# Substitutions in a nanobody against a SnoaL-like protein

The starting design was a 115-residue nanobody (VHH), modelled against the strands and adjoining loops of a SnoaL-like domain-containing protein from Actinomycetes.

Target sequence: MTSEIPATVTEFITAVNRHDETAVLDAFTDDGFVDDWGRIFPDRASIKAWSDVEFIGANGTMTVTSTAVDENTVTVIADWRSSHANGLSSFVFDVAGDKIASMTIREG

Starting design: QLQLVESGGGLVQAGGSMRLSCAASRNIADFMIGWHRQAPGKQRELVAKIYYKYARYADSVKGRFTISRDNTKNTVYLQMNSLKVEDTAVYYCAAFDIGINEKYWGQGTQVTVSS

Predicted structure:
């Protein structure tokens, strides 16, 4: 079941799927962070380093299977395919205006 | 299941302080926890959110409100200082379990700021 999600998240997914790392990094707030299975990347430089190996640099793609929106919390369940990891994954976004304050990745 | 109970609301003079508590029925250390508020006739809005040590705030409360947590008591707090009449609202605690993608809401506590 797909819920209508904010353009901020749709644009992020599009940027990921075209492997546009600059757009991916620019989507976060200045103090935004990624939580990848408990590993915290708390700034742009650390997110980039992680992304270069495990996210964009691994040519990852999201194929969305469902979404849910509860105010500023957006949950995207997607089949993640990359050279680093594969599987149904949960991407929980904390949306702050037109930016992402955090993205948390777990099993889908 | 998770139950959340807010407390600490009431009547306070403008310029005053108040501390809200949100007691959880079980461990919430890994949850994304937020305080939201809804004034009469308005949409509910995020006031403050905490995930592990990372806190963020709505612009209207920055510098006046502080979210914190005590994981040994399964409790989240909202310290509200320099209160204004426009802070009058029902305040709700919300917890999001990222592991199962479920959100839980408390029933709310009224905060009324008088001039």
């Amino acid at each position: 079941m797909t819920s209508e999600i904010p353009a901020t998240v749709t644009e992020f997914i599009t940027a990921v799927n075209r492997h546009d790392e600059t757009a991916v990094l620019d989507a976060f707030t200045d103090d935004g962070f990624v939580d990848d299975w408990g590993r915290i990347f708390p700034d742009r430089a650390s997110i980039k380093a992680w992304s270069d190996v495990e996210f964009i640099g691994a040519n990852g793609t999201m194929t969305v299977t469902s979404t849910a929106v509860d105010e500023n919390t957006v949950t995207v369940i997607a089949d993640w395919r990359s050279s680093h990891a594969n599987g149904l994954s949960s991407f929980v976004f904390d949306v702050a205006g037109d930016k992402i304050a955090s993205m948390t990745i777990r099993e889908g | 299941q998770l139950q959340l109970v807010e407390s600490g609301g009431g009547l306070v003079q403008a310029g005053g302080s108040m501390r809200l508590s949100c007691a959880a029925s079980r461990n919430i250390a890994d949850f994304m926890i937020g305080w939201h508020r809804q004034a009469p006739g308005k949409q509910r809005e995020l006031v403050a959110k905490i995930y592990y040590k990372y806190a963020r705030y709505a612009d209207s409360v920055k510098g006046r409100f502080t979210i914190s947590r005590d994981n040994t008591k399964n409790t989240v707090y909202l310290q509200m200082n320099s209160l204004k009449v426009e802070d009058t609202a029902v305040y709700y605690c919300a917890a999001f379990d990222i592991g199962i993608n479920e959100k839980y809401w408390g029933q709310g506590t009224q905060v009324t700021v008088s001039s």

All structures and outcomes here were computed predictions, not measurements. Numbering runs sequentially along each chain and follows no antibody scheme.

The binder's CDR2 set Y51 and Y54 around target F33, while its K49 and R56 formed salt bridges with target D94. CDR3 lay across target T73, T75, V92 and T104, and its K103 paired with target D70. Framework residues H36, R44 and W105 met E71 in a target loop.

## Trial 1: F96N

F96N put a small polar amide in CDR3, where phenylalanine had rested against target T73 and V92. All told, the variant was predicted to bind more weakly than the starting design, which remained the current lead. It could not be placed reliably on the target, but losing the ring's nonpolar surface was a plausible cause.

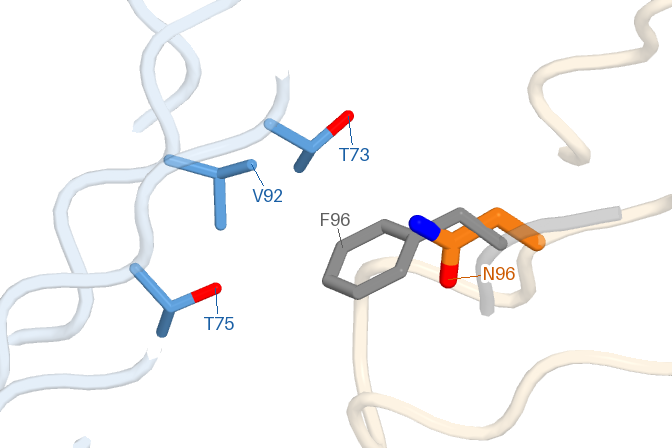
F96N beside target T73, T75 and V92, with the old side chain gray, the new one orange and target residues blue. Each close-up shows one of several predicted models, with close polar atoms joined by dashes; the text follows the consensus of the predictions, so the two can differ.

## Trial 2: I98Y

I98Y exchanged the CDR3 isoleucine touching target T104 for a larger aromatic residue. By prediction, it likely disfavored complex formation relative to the current lead and was dropped. Its contacts were uncertain, though tyrosine may have been too bulky to lie against this strand.

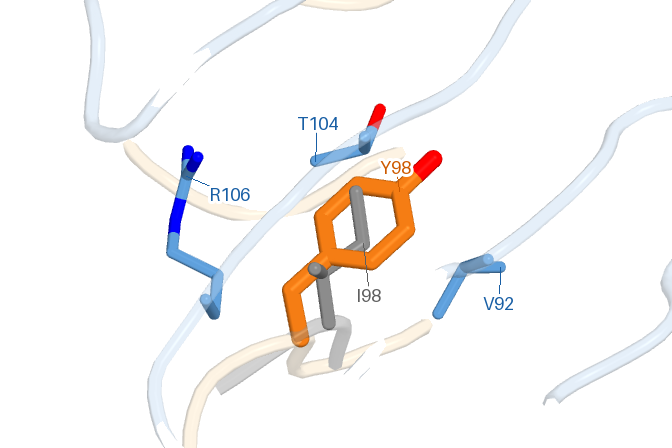
I98Y with target V92, T104 and R106.

## Trial 3: Y51N

Y51N shortened a CDR2 residue that had lain against target F33 and D35 and hydrogen-bonded to D35 and R106. The binder bearing Y51N was predicted to perform like the current lead, which was kept.

N51 still touched target F33 and hydrogen-bonded to S102. Elsewhere, binder D30 gained a salt bridge with target R106, binder Y52 met target I40, and binder N101 hydrogen-bonded to target T75. These additions may have offset the lost tyrosine contacts.

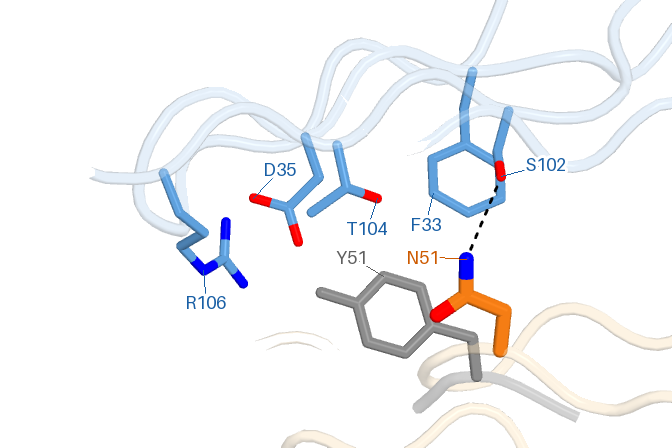
Y51N among target F33, D35, S102, T104 and R106.

## Trial 4: F96Y

F96Y added a hydroxyl to the CDR3 ring that sat on target T73 and V92. Benchmarked against the current lead, the variant ranked lower for predicted binding and was set aside. No dependable arrangement of the complex emerged. The site may have lacked room for the hydroxyl, or a partner to compensate for the water it would shed on burial.

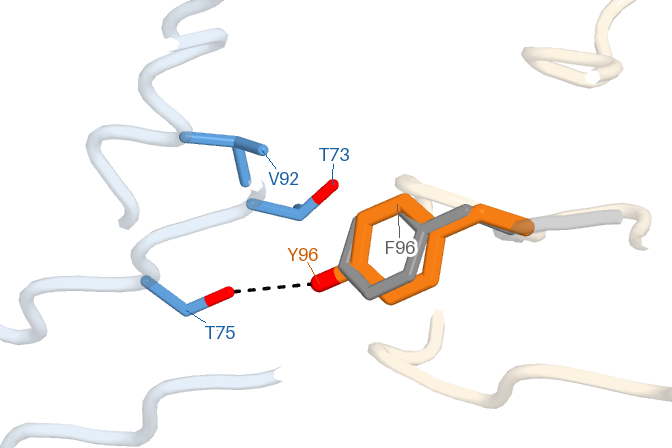
F96Y next to target T73, T75 and V92.

## Trial 5: M32H

M32H placed histidine in CDR1, where methionine had only grazed target S102 and T104. The computed binding outcome, compared with the current lead, was a loss, so methionine stayed. The variant's position on the target was uncertain, and the faint original contacts did not explain the result.

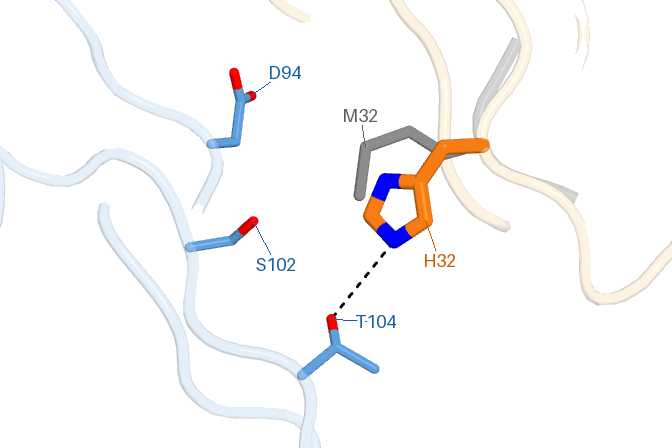
M32H near target D94, S102 and T104.

## Trial 6: F96V

F96V replaced the CDR3 ring over target T73 and V92 with a short, branched hydrophobic side chain. It seemed from the prediction that the variant bound less strongly than the current lead, and it was not kept. Its contacts could not be assigned, but valine may have been too short to cover the same surface.

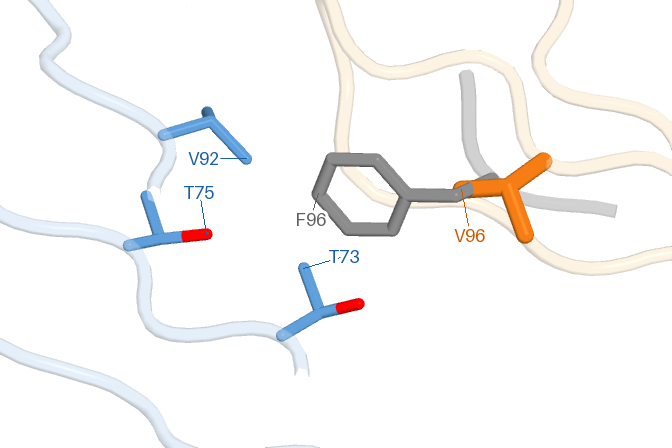
F96V with target T73, T75 and V92.

## Trial 7: Y54L

Y54L put leucine in place of the CDR2 tyrosine lying across target F33, I40 and P42. All told, the variant was expected to bind more weakly than the current lead, so tyrosine was retained. The modelled placement was unreliable. Aromatic rings pack well against phenylalanine and proline, and leucine may have been a poor substitute for that flat face.

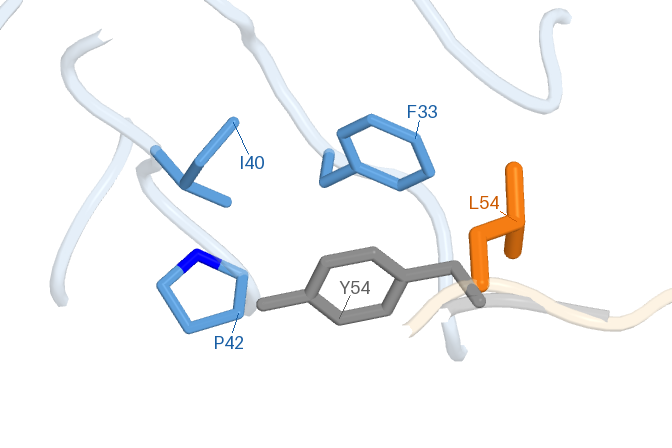
Y54L laid onto the earlier design's pose, with target F33, I40 and P42.

## Trial 8: F96H

F96H brought a smaller, more polar ring to the CDR3 position contacting target T73 and V92. It likely left predicted complex formation unaffected, and the current lead stood. Although the variant's geometry was unresolved, comparison with asparagine, valine and tyrosine suggested that the site suited a flat ring no longer than phenylalanine's.

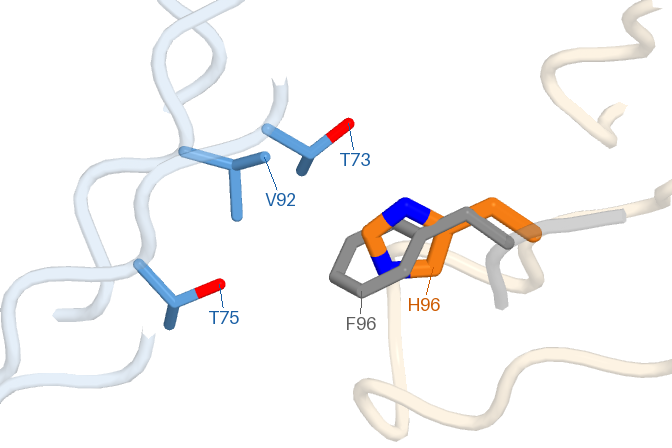
F96H alongside target T73, T75 and V92.

## Trial 9: Y51E+Y54I

Y51E+Y54I replaced two CDR2 tyrosines, the first contacting target F33, D35 and R106, the second target F33, I40 and P42. The binder bearing both underperformed the current lead in the prediction and was discarded. It had no well-defined position on the target. Glutamate might have been repelled by target D35, and isoleucine lacked the ring's broad face, but their effects could not be separated.

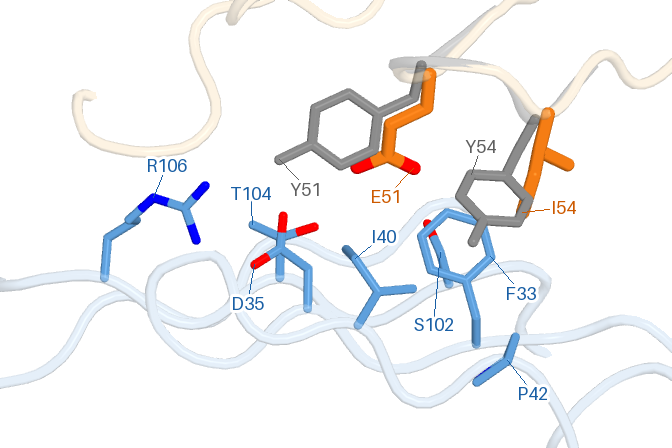
Y51E+Y54I overlaid on the earlier design's pose, with target residues including F33, D35, I40 and P42.

## Trial 10: Y51F

Y51F removed the hydroxyl from the CDR2 tyrosine that touched target F33 and hydrogen-bonded to D35 and R106. Benchmarked against the current lead, the variant ranked higher for predicted binding and took its place.

F51 kept only the contact with target F33. Its binder neighbor Y52 now hydrogen-bonded to target D35 and rested against D35 and I40, while binder F96 lost touch with target V92. Removing the hydroxyl may have freed D35 for a more favorable interaction with Y52.

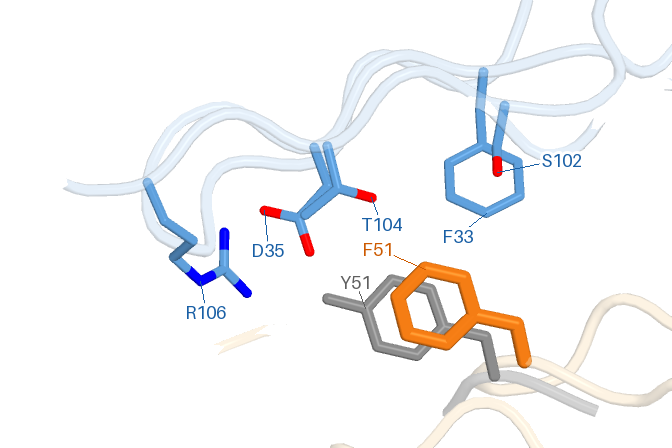
Y51F among target F33, D35, S102, T104 and R106.

## Trial 11: F51Q

F51Q swapped the new CDR2 phenylalanine, which leaned on target F33, for a flexible amide. The predicted binding outcome against the current lead was a large gain, and Q51 was carried forward.

Glutamine preserved the F33 contact and added hydrogen bonds to target S102 and T104. It was probably long enough to pack against the ring while offering its amide to both hydroxyl-bearing residues. The shorter asparagine had bonded to S102 but not T104, and phenylalanine's side chain could bond to neither.

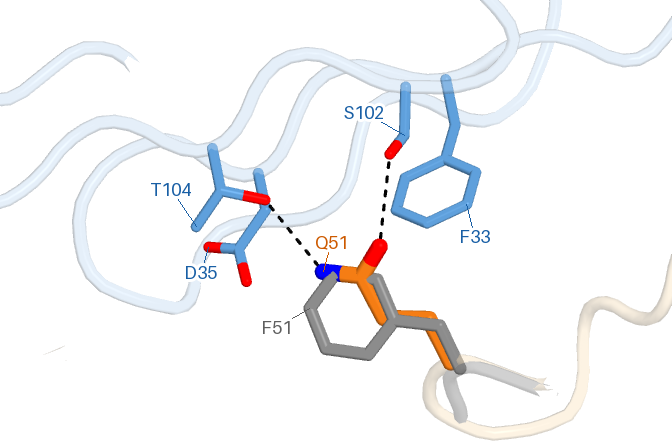
F51Q with target F33, D35, S102 and T104.

## Trial 12: I98V

I98V trimmed one carbon from a CDR3 side chain that touched target V92 and T104 in the current lead. It seemed from the modelling that the variant bound about as strongly, so the lead was unchanged. V98 lay against target T104 and R106, and binder Y52 lost a contact with target F33. Trading one small patch of packing for another apparently made little difference.

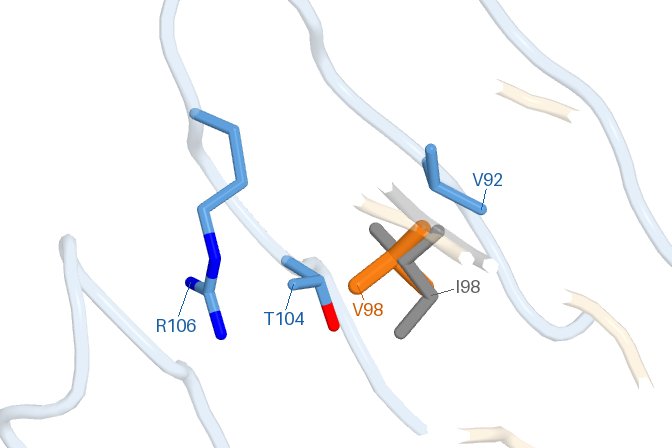
I98V beside target V92, T104 and R106.

## Trial 13: K49S

K49S put serine in CDR2, where lysine had hydrogen-bonded to target T73 and lain against D94 in a salt bridge. All told, the variant was predicted to bind far more weakly than the current lead and was rejected. No trustworthy placement was obtained, but a short, neutral serine could not replace the charge pairing and probably could not reach T73.

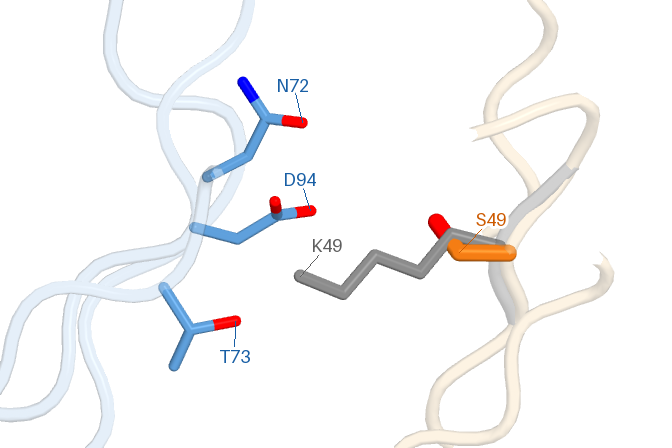
K49S superimposed on the earlier design's pose, with target N72, T73 and D94.

## Trial 14: I98V+N101L

I98V+N101L altered two CDR3 residues: the isoleucine on target V92 and T104, and an asparagine that touched and hydrogen-bonded to target T75. By prediction, the pair likely favored complex formation, and this variant became the current lead.

V98 again met target T104 and R106, while L101 settled against target T75 and S90. Because I98V alone had been neutral on the same lead, the gain probably came from N101L, alone or in concert with valine. Threonine offers a methyl group as well as a hydroxyl, and covering it with leucine may have been worth more than the lost hydrogen bond.

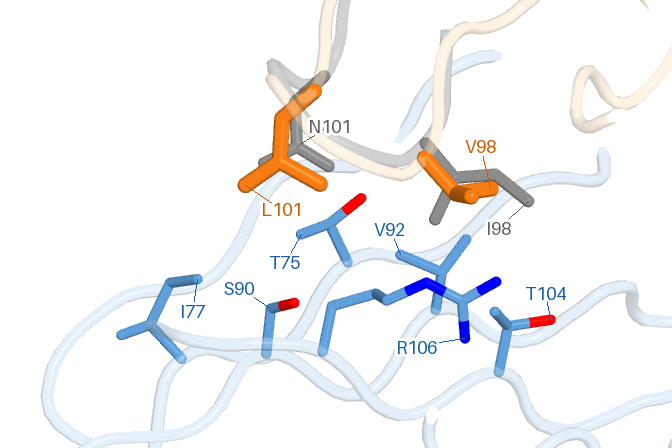
I98V+N101L with target T75, I77, S90, V92, T104 and R106.

## Trial 15: Q51F+Y52F

Q51F+Y52F installed adjacent phenylalanines in CDR2. Q51 had touched target F33 and hydrogen-bonded to S102 and T104, while Y52 had covered target F33, D35 and I40 and hydrogen-bonded to D35 and R106. The binder bearing both was predicted to fall far short of the current lead, which was kept.

Its binding geometry was uncertain, but neither new side chain could make those hydrogen bonds. Reversing F51Q might alone have accounted for the drop, so the cost of Y52F remained unknown.

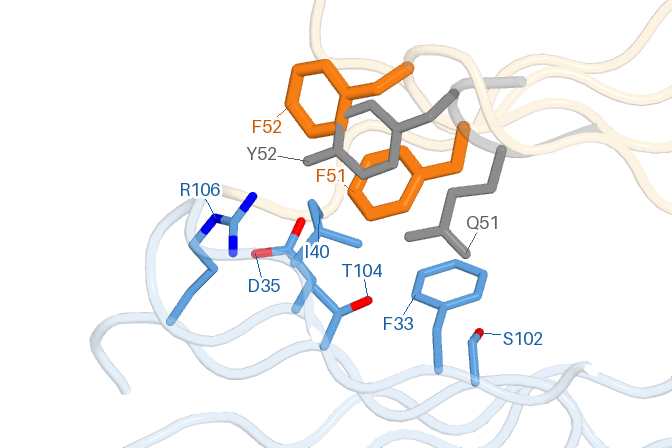
Q51F+Y52F among target F33, D35, I40, S102, T104 and R106.

## Trial 16: K49Q+V98E

K49Q+V98E neutralized the CDR2 lysine that engaged target T73 and D94, and put an acid where the CDR3 valine met target T104 and R106. Benchmarked against the current lead, the variant ranked far lower for predicted binding and was dropped.

Its contacts could not be read with confidence. Losing the salt bridge to D94 would fit the K49S result, though placing a charge at a packing position may also have been costly, even near R106. Neither substitution was tried alone.

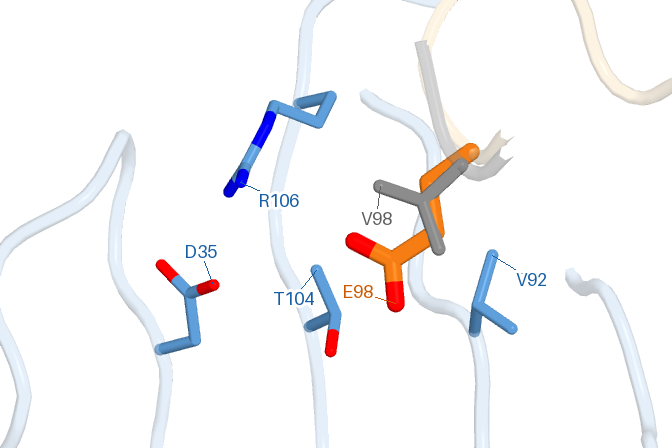
V98E, with the variant laid onto the earlier design's pose, beside target D35, V92, T104 and R106.

## Trial 17: R56Y

R56Y replaced a CDR2 arginine that formed a salt bridge with target D94, hydrogen-bonded to the backbone of V95 and touched A96. The computed binding outcome relative to the current lead was a large loss, and arginine stayed. Y56 rested against target A96 and A101 but made neither polar interaction. Packing on small alanines probably could not make up for them.

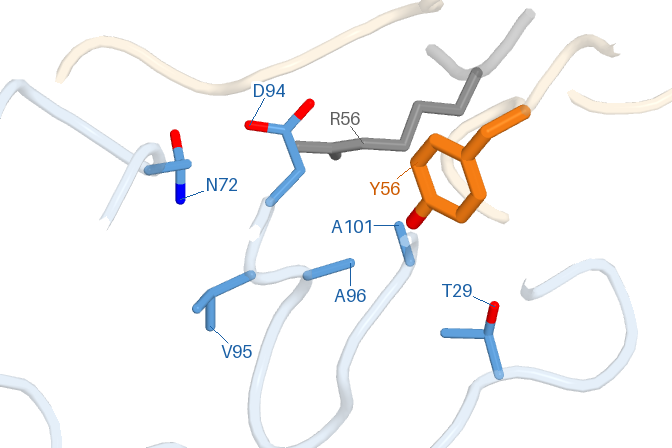
R56Y near target residues including D94, V95, A96 and A101.

## Trial 18: Y54Q

Y54Q exchanged the CDR2 ring spanning target F33, I40 and P42 for a polar amide. It seemed from the prediction that the variant bound far less strongly than the current lead, and it was not adopted. The complex was too uncertain to show new contacts. As with leucine, the loss of the ring was a likely cause, and glutamine offered little nonpolar surface to this patch.

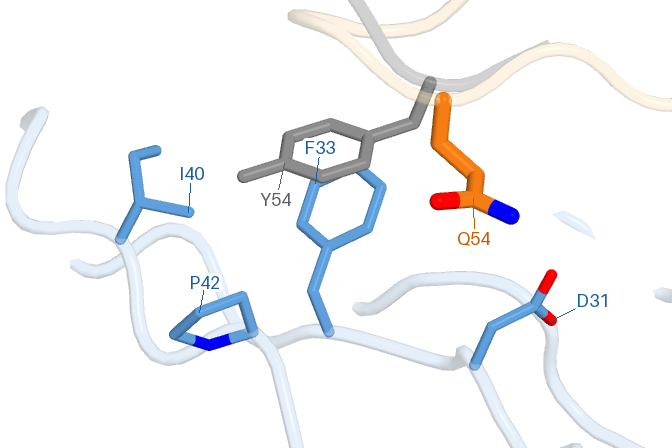
Y54Q overlaid on the earlier design's pose, with target D31, F33, I40 and P42.

## The final design and what the target wanted

The best design overall came from trial 14. It differed from the start by Y51Q+I98V+N101L, ranked far above it for predicted binding, and had a confidently modelled interface.

Final design: QLQLVESGGGLVQAGGSMRLSCAASRNIADFMIGWHRQAPGKQRELVAKIQYKYARYADSVKGRFTISRDNTKNTVYLQMNSLKVEDTAVYYCAAFDVGILEKYWGQGTQVTVSS

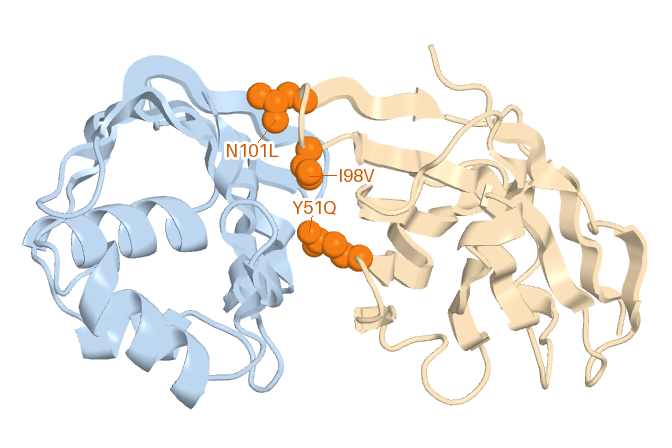
The whole final complex, with the target pale blue, the binder pale orange and the side chains that differ from the start as orange spheres.

The predictions favored a CDR2 matched to distinct patches of the target. Long, positive side chains at binder positions 49 and 56 paired with target D94. Glutamine ranked best at binder position 51, where it reached target S102 and T104, while binder Y52 engaged target D35 and R106. Tyrosine at binder position 54 covered the nonpolar patch of target F33, I40 and P42.

In CDR3, they favored moderately sized packing residues: phenylalanine or, less certainly, histidine at 96, valine or isoleucine at 98, and leucine at 101. Binder H36, R44 and K103 contacted target E71 or D70 in both the starting and final designs, but were never varied.

The predictions argued against removing the positive charge at binder position 49 or 56, giving up the ring at 54 or 96, and placing tyrosine at 96 or 98 or histidine at 32.